# Antibody variants against a Latilactobacillus DUF1827 family protein

Target, a DUF1827 family protein from Latilactobacillus (possibly one domain of it): MRLINITNSYHRLVTQQLATTKADYVSVYSLGKTTVLFTRSSKTREILLKNDKRHIQQAEIDFVLKELVDIDSTDDVEILNDGSLVEITIPTPSTTAS

Starting antibody Fv: VH: EVQLLESGGGLVQPGGSLRLSCAASGFTLEGSTTMWVRQAPGKGLEWVSGIDRRFGRPVYADSVKGRFTISRDNSKNTLYLQMNSLRAEDTAVYYCAYNQYDFDTGKPRDIWGQGTMVTVSS VL: DIQMTQSPSTLSASVGDRVTITCRASQSIYNLLAWYQQKPGKAPKLLIYKAKKLQSGVPSRFSGSGSGTEFTLTISSLQPDDFATYYCQQDFNLWTFGQGTKVEIK

Structure prediction before any mutation:
Amino acid sequence: MRLINITNSYHRLVTQQLATTKADYVSVYSLGKTTVLFTRSSKTREILLKNDKRHIQQAEIDFVLKELVDIDSTDDVEILNDGSLVEITIPTPSTTAS
Amino acid sequence: EVQLLESGGGLVQPGGSLRLSCAASGFTLEGSTTMWVRQAPGKGLEWVSGIDRRFGRPVYADSVKGRFTISRDNSKNTLYLQMNSLRAEDTAVYYCAYNQYDFDTGKPRDIWGQGTMVTVSS
Amino acid sequence: DIQMTQSPSTLSASVGDRVTITCRASQSIYNLLAWYQQKPGKAPKLLIYKAKKLQSGVPSRFSGSGSGTEFTLTISSLQPDDFATYYCQQDFNLWTFGQGTKVEIK
């Protein structure tokens, strides 16, 4: 399993996502036939997995969590799994500690 | 002041229909995960149906698929559950629940109603 | 579908006892596990979220641990207010509840 960065092929989607979410950074990957949209803002990092043909598999979720966000280093994650669409939200690291 | 209030429960015969309502006050349902959870007398909690926060897409437990329909009217700040083809095993207290995780505070907002009783018997 | 298995189903204990309830998921749910307390005639009340984080207003005698597939709720010194039924709940794929653990007075 590997992520292929295809961001340059999705310039319109990237521009729209930057504008609508006020993100600092947007990238798009292919994982076989699954499309992965990564969005980073000052508060959160979001991963959206979409596959038009089948449900997102557990192995795909595990892989993107490890490769894109190093899930082993965080314990604050939200996942919304709707079968063919999975949204993962993780906090962006804070620059201020109290 | 923040509250979920279920209504529409009652006694209904097998094969009948009933519509549950869940009115929110003091906060907005739109853009959040909202759901129905039921509990048969003397039994545990069972998730029934929900609307996800991102896409507003209805999802259902296998036990109710094809018979129940969840919807949300954002202008009325109300969640609905239309229950058709009711069976004896649908007899339960039905709770409305709201859950949203706030990454800014690191805390959930978890709100439940007091429940409405649905009895399905002849 | 993710199955959640709690043990024990019923637990008899005295005030002051240390109580441990376990919950096992049929697949990894990371830390997306909550613990709820329910008393008769009342809606469930959230105690623990993200496996180990304490909800506001919940006494510090409650604690949660675990990740992946194995999770534990601990009450360090049982109080009279703690006799209730406890449910684990996964939040990874929709919601699934464990069957519950009733904590009764011995």

The site combines an acidic strand-and-loop surface, including Asp76, Glu78, Asp82 and Glu87, with hydrophobic side chains such as Ile79 and Leu80 and a helix bearing Gln58, Ile61 and Leu65. The heavy chain (HC) lies mainly over the strands, while the light chain (LC) reaches the helix. Antibody residues are marked HC or LC and numbered sequentially along each chain; unmarked residues are the target's.

Every structure and every effect on binding here is computed, and none is measured.

## HC Asp52 to Thr, LC Phe92 to Thr

HC Thr52 with LC Thr92: predicted to be a worse binder than the start. HC Asp52 in CDR-H2 rests on Leu80, and LC Phe92 in CDR-L3 covers Gln58, Ile61 and Ile79. The variant has no reliable pose, but threonine seems too small to span that largely hydrophobic patch.

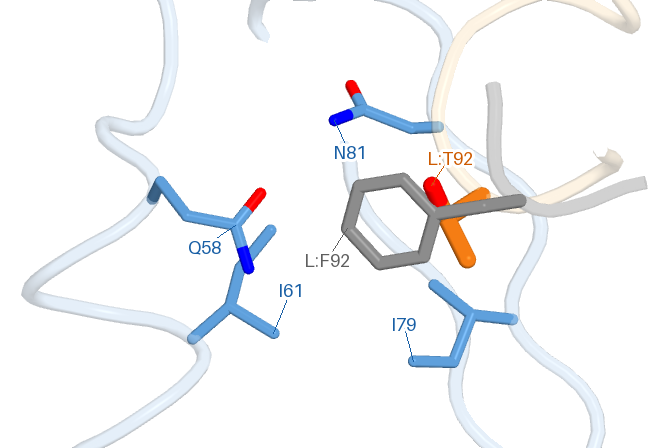
LC Phe92 to Thr near Gln58, Ile61, Ile79 and Asn81, with the old side chain gray, the new orange and target residues blue. Dashes in these pictures mark polar contacts in a single prediction; the discussion ignores those that don't recur across predictions.

## HC Tyr101 to Val, LC Phe92 to Tyr, LC Leu94 to Asp

This variant is expected to show far weaker binding than the starting design. HC Tyr101 in CDR-H3 hydrogen-bonds to Asp76 and lies against Glu78, and valine cannot make that bond. LC Tyr92 adds a hydroxyl, while LC Asp94 puts a negative charge where leucine grazed Asn81. The placement is uncertain, and any of these could be responsible.

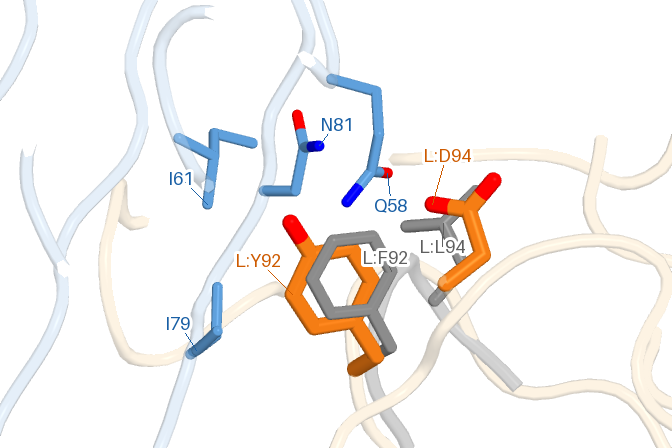
LC Phe92 to Tyr and LC Leu94 to Asp, overlaid on the earlier pose near Gln58, Ile61, Ile79 and Asn81.

## HC Tyr101 to Leu, HC Phe103 to Gly, LC Leu32 to Asn

The variant is predicted to bind less strongly, and no dependable pose emerges. HC Phe103 normally nestles among Thr44, Asp76, Glu78, Thr89, Ile90 and Pro91, a space glycine would leave empty. The HC Tyr101 hydroxyl also goes, and LC Leu32, which covers Val77 and Ile79 from CDR-L1, turns polar.

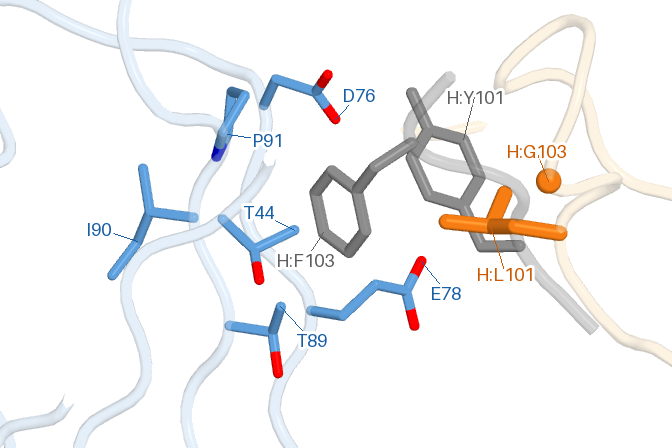
HC Phe103 to Gly and HC Tyr101 to Leu, overlaid on the earlier pose near Asp76, Glu78, Thr89 and Pro91.

## LC Asn31 to Gly, LC Lys50 to Phe

LC Gly31 with LC Phe50: a worse binder, by prediction. LC Asn31 hydrogen-bonds to the Asp75 backbone, while LC Lys50 in CDR-L2 bonds to the Val77 backbone and pairs with Glu78. Neither new side chain can do this, which may be why the complex is poorly defined.

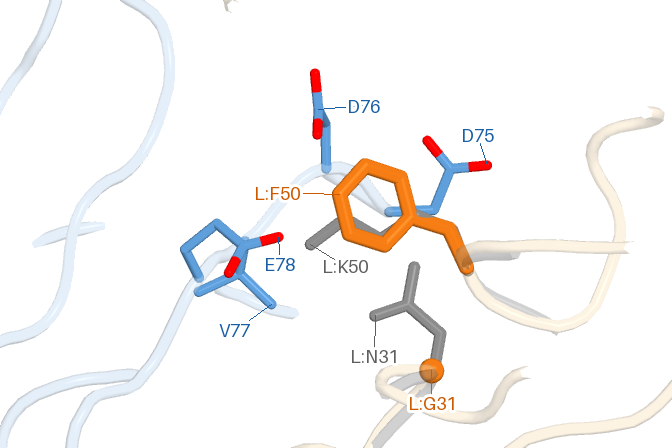
LC Lys50 to Phe and LC Asn31 to Gly, overlaid on the earlier pose along Asp75 to Glu78.

## HC Arg53 to Ala, LC Gln27 to Ser, LC Tyr30 to Phe

This variant is expected to show weaker binding than the start. HC Arg53 forms a salt bridge with Glu87, LC Gln27 hydrogen-bonds to Gln58, and LC Tyr30 bonds to Asp62 while leaning on Leu65 and Ile79. Each replacement removes or shortens a polar group, and the unresolved pose leaves their shares unknown.

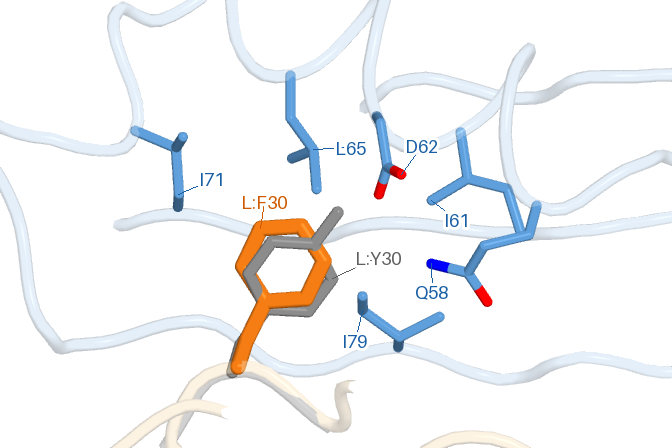
LC Tyr30 to Phe, overlaid on the earlier pose near Asp62, Leu65 and Ile79.

## LC Leu32 to Phe, LC Phe92 to Leu

The variant is predicted to bind far less strongly and cannot be placed with confidence. Both positions touch Ile79, so the swap moves a ring across one hydrophobic patch. Leucine may cover Gln58 and Ile61 less well than LC Phe92, although the two effects are not separated.

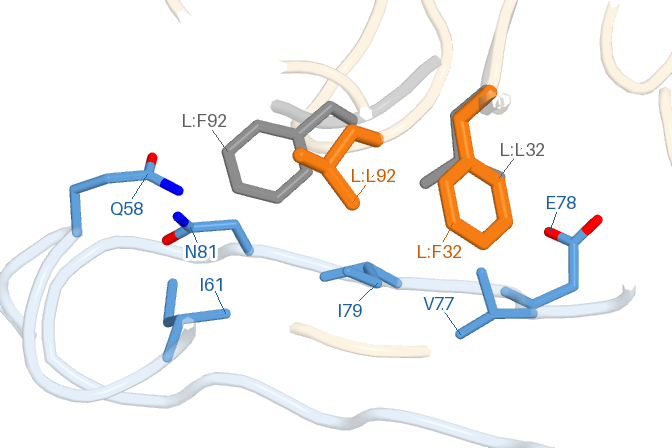
LC Phe92 to Leu and LC Leu32 to Phe, overlaid on the earlier pose near Ile61, Val77 and Ile79.

## HC Arg54 to Leu, LC Leu32 to Trp

HC Leu54 with LC Trp32: predicted to be a far worse binder. HC Arg54 pairs with Glu46 and Glu87, which leucine cannot do, and tryptophan may be too bulky over Val77 and Ile79. With no trustworthy pose, both explanations are tentative.

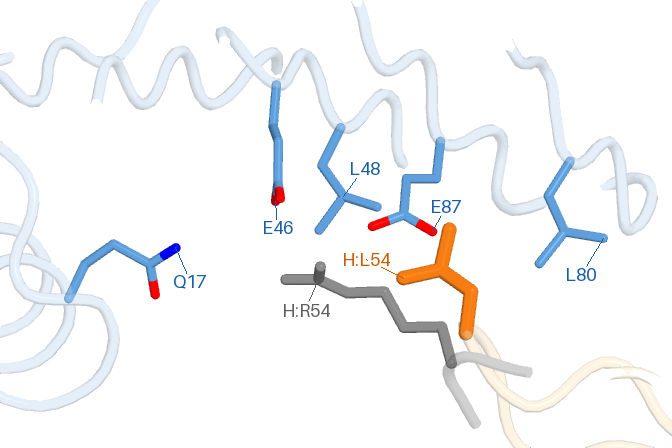
HC Arg54 to Leu, overlaid on the earlier pose near Glu46, Leu80 and Glu87.

## HC Phe103 to Asn, LC Asn93 to Ser

This variant is expected to show weaker binding, and its pose is uncertain. A small amide replaces the HC Phe103 ring against Thr89, Ile90 and Pro91, plausibly a bigger loss than shortening LC Asn93 beside Asn81.

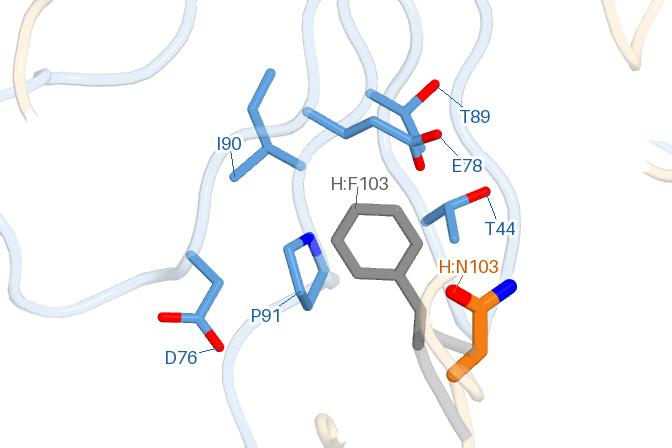
HC Phe103 to Asn near Thr44, Thr89, Ile90 and Pro91.

## LC Gln27 to Glu, LC Asn31 to Gly

The variant is predicted to bind far less strongly, with no settled pose. LC Glu27 turns the partner of Gln58 negative near an acidic surface. LC Gly31 gives up the bond to the Asp75 backbone and may loosen CDR-L1.

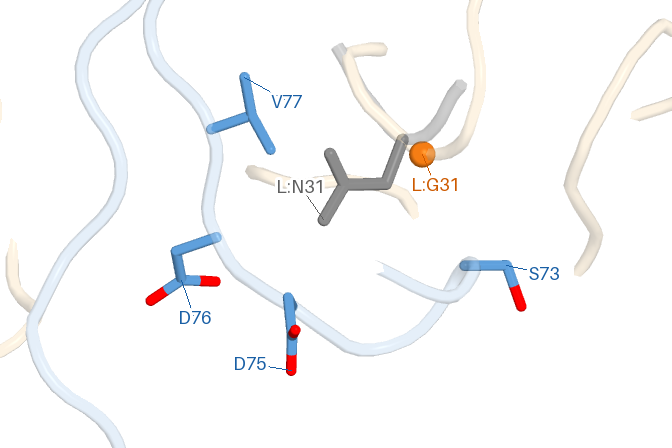
LC Asn31 to Gly near Ser73, Asp75, Asp76 and Val77.

## HC Phe103 to Tyr, LC Asn31 to Phe

HC Tyr103 with LC Phe31: a far worse binder, by prediction. The snug site around HC Phe103 may have no room for a hydroxyl, and LC Phe31 cannot keep the hydrogen bond to Asp75. No reliable structure tells these possibilities apart.

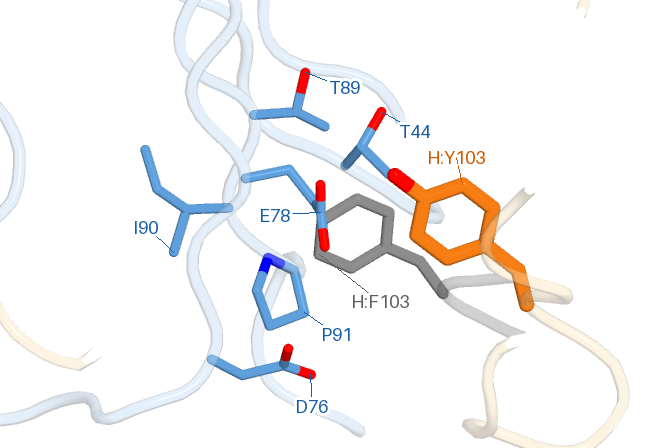
HC Phe103 to Tyr, overlaid on the earlier pose near Thr44, Thr89, Ile90 and Pro91.

## HC Asp52 to Ile, LC Asn93 to Lys

This variant is expected to show stronger binding than the start and becomes the best design so far. HC Ile52 keeps the contact with Leu80 and extends to Asp82, while LC Lys93 stays on Asn81 and gains a hydrogen bond to His55. Both make the antibody less negative, which probably suits this surface. Nearby, HC Arg53 settles onto Leu80, whereas LC Asn31 loses its bond to the Asp75 backbone.

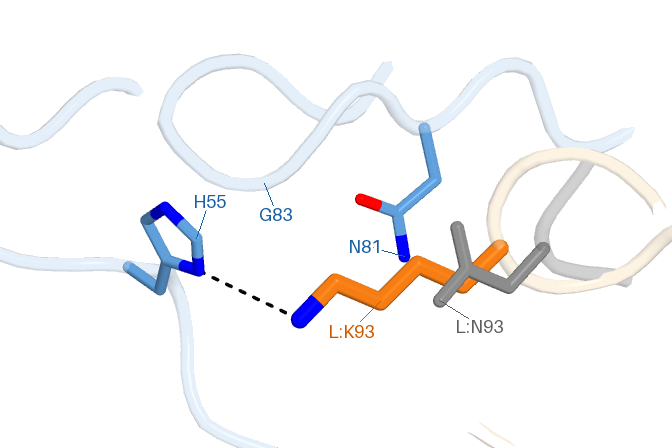
LC Asn93 to Lys near His55, Asn81 and Gly83.

## HC Arg54 to Thr, LC Lys50 to Tyr

The variant is predicted to bind far less strongly than the best design so far. HC Arg54 had paired with Glu46 and Glu87, and LC Lys50 had bonded to the backbone of Asp75 and Val77. The new pose is unreliable, but losing both positive charges against an acidic site is a plausible cause.

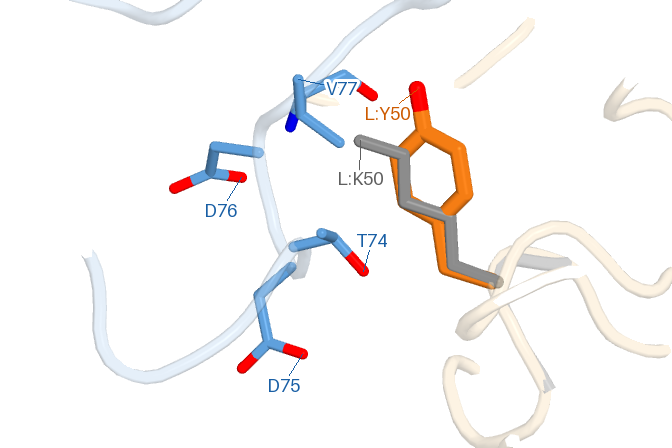
LC Lys50 to Tyr, overlaid on the earlier pose along Thr74 to Val77.

## LC Leu32 to Phe, LC Asp91 to Ser

LC Phe32 with LC Ser91: predicted to be a far better binder, and both are carried forward. LC Leu32 had come to touch only Ile79, whereas the ring covers Thr74, Val77 and Ile79. LC Ser91, like the aspartate, only brushes Ile79, but it removes a charge that sat near Glu78 at the start. HC Arg57 also takes over the Glu87 salt bridge from HC Arg54.

LC Phe32 fared poorly alongside LC Leu92, so its value seems to depend on its neighbours.

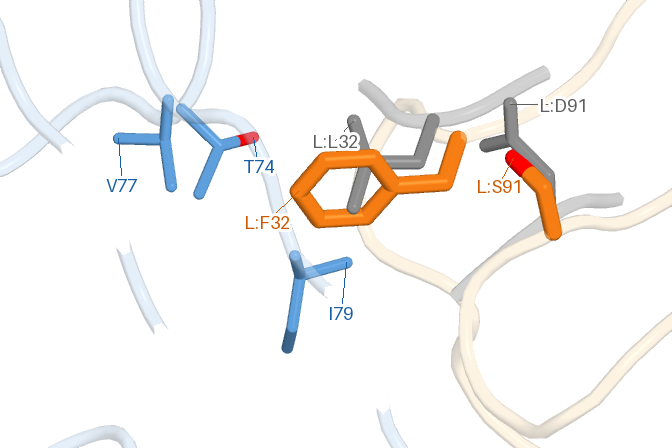
LC Leu32 to Phe and LC Asp91 to Ser near Thr74, Val77 and Ile79.

## HC Arg53 to Phe, LC Tyr30 to Asp, LC Phe32 to Ser

This variant is expected to show far weaker binding than the best design so far, and its placement is unresolved. HC Arg53 had paired with Glu78, bonded to Thr89 and rested on Leu80. LC Asp30 would set a like charge by Asp62, the tyrosine's partner, and LC Ser32 would uncover Val77 and Ile79.

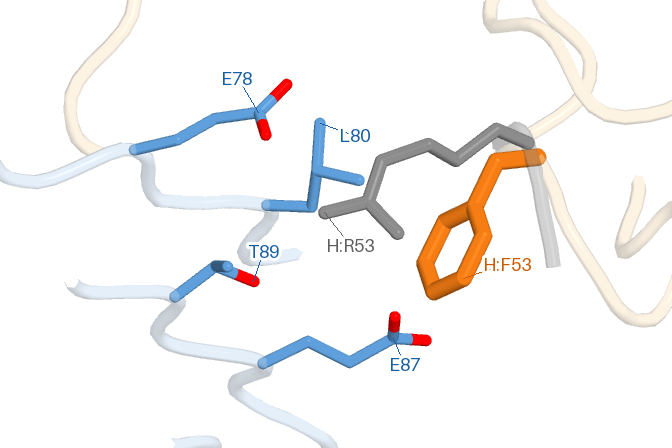
HC Arg53 to Phe, overlaid on the earlier pose near Glu78, Leu80, Glu87 and Thr89.

## HC Arg54 to Lys, LC Phe32 to Leu

The variant is predicted to bind less strongly. HC Lys54 keeps the salt bridge to Glu46 and picks up Glu87, which HC Arg57 releases. LC Leu32 holds Ile79 but no longer reaches Thr74 or Val77. That smaller footprint is the likelier cause, though the replacement is not tested alone.

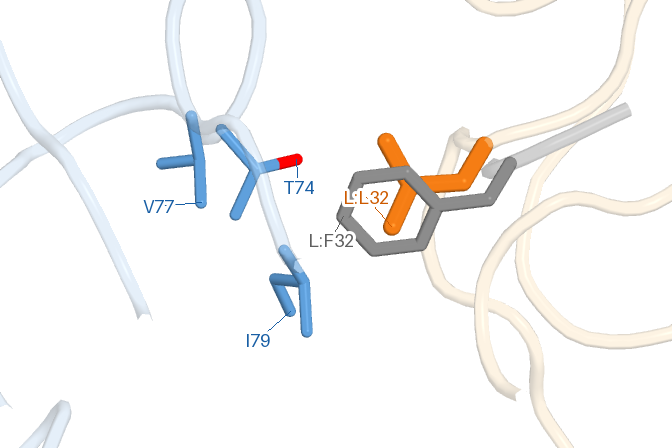
LC Phe32 to Leu near Thr74, Val77 and Ile79.

## LC Asn31 to Tyr, LC Lys93 to Gln, LC Leu94 to Tyr

LC Tyr31, Gln93 and Tyr94 together: a far worse binder, by prediction. LC Tyr31 bonds to the backbone of Thr74, Asp75 and Val77, where asparagine reached Thr74 and Asp75. LC Gln93 loses His55, and LC Tyr94 gains a bond to Asp82 but drops the main-chain bond with Asn81. The salt bridges from HC Arg53 to Glu78 and HC Arg57 to Glu87 also go, though HC Arg54 regains Glu87. These mixed changes do not fully explain so large a drop.

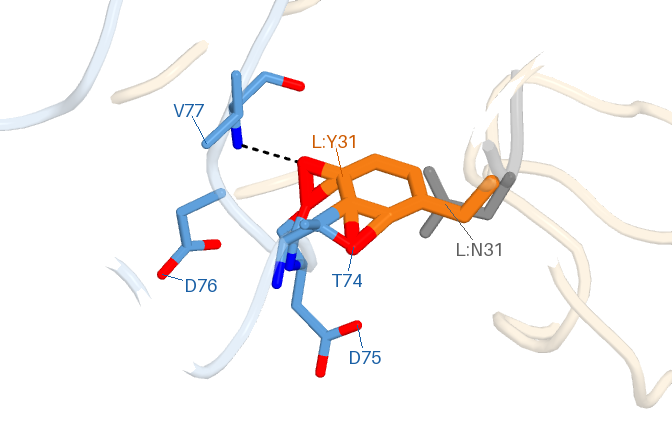
LC Asn31 to Tyr beside Thr74, Asp75, Asp76 and Val77.

## HC Asp104 to Glu, LC Asn31 to Phe, LC Lys50 to Leu

This variant is expected to show stronger binding and becomes the best design so far. HC Asp104 had no steady contact by this stage, and the longer glutamate restores the salt bridge to Lys43. LC Phe31 trades hydrogen bonds with Thr74 and Asp75 for packing on Ile71 and Val77. LC Leu50 gives up the lysine's backbone bonds and only skims the loop, while HC Tyr101 regains Asp76.

Hydrophobic burial may compensate for the lost bonds, but no single replacement can take the credit.

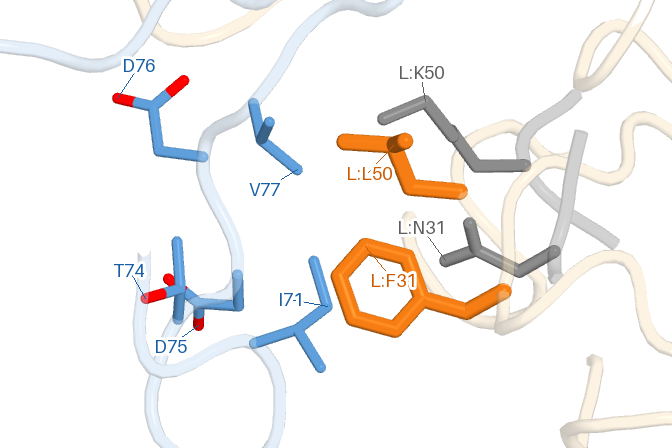
LC Asn31 to Phe and LC Lys50 to Leu near Ile71 and Thr74 to Val77.

## HC Phe103 to Trp, LC Phe92 to His

The variant is predicted to bind far less strongly and has no credible pose. Tryptophan may overfill the HC Phe103 site by Thr44 and Pro91, while histidine is a smaller, more polar cover than LC Phe92 for Ile61, Leu65 and Ile79.

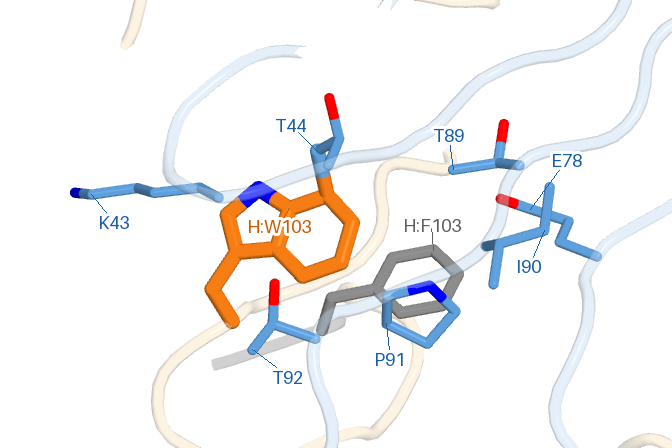
HC Phe103 to Trp near Thr44, Thr89, Ile90 and Pro91.

## The final design and the target's preferences

The best design overall: VH: EVQLLESGGGLVQPGGSLRLSCAASGFTLEGSTTMWVRQAPGKGLEWVSGIIRRFGRPVYADSVKGRFTISRDNSKNTLYLQMNSLRAEDTAVYYCAYNQYDFETGKPRDIWGQGTMVTVSS VL: DIQMTQSPSTLSASVGDRVTITCRASQSIYFFLAWYQQKPGKAPKLLIYLAKKLQSGVPSRFSGSGSGTEFTLTISSLQPDDFATYYCQQSFKLWTFGQGTKVEIK

It carries HC Ile52 and Glu104 with LC Phe31, Phe32, Leu50, Ser91 and Lys93. It is predicted to bind far more strongly than the start, with a confidently modelled interface.

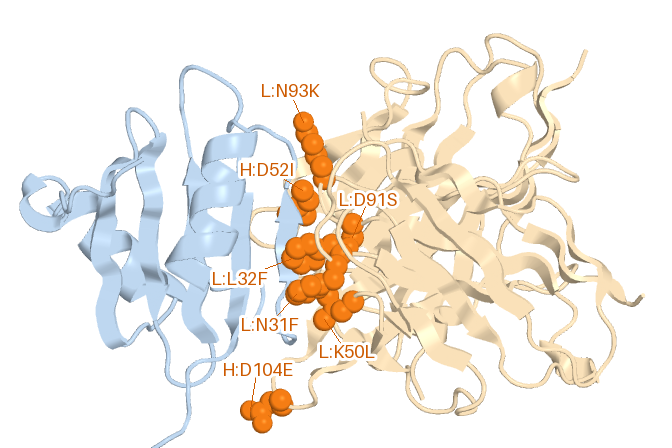
The whole final complex, with the target pale blue, the antibody pale orange and side chains that differ from the start as orange spheres.

The predictions favor phenylalanine at HC 103, against Thr44 and Thr89 to Pro91, and at LC 92, against Ile61, Leu65 and Ile79. Every variant altering either fares worse, though always with other replacements present. LC Phe31 and Phe32 extend the hydrophobic cover across Ile71, Val77 and Ile79, and HC Ile52 covers Leu80.

Around that core, the modelled interface matches charges: HC Arg53 with Glu78 and Glu87, HC Arg57 with Asp82, and HC Glu104 with Lys43. HC Tyr101 and LC Tyr30 offer hydroxyls to Asp76 and Asp62, LC Gln27 bonds to Gln58, and the CDR-L3 backbone holds Asn81.

The predictions argue against shrinking, enlarging or adding polarity to the rings at HC 103 and LC 92, removing positive charge from CDR-H2, or adding carboxylates near the target's acidic residues. Extra hydrogen bonds alone do not ensure a better predicted binder.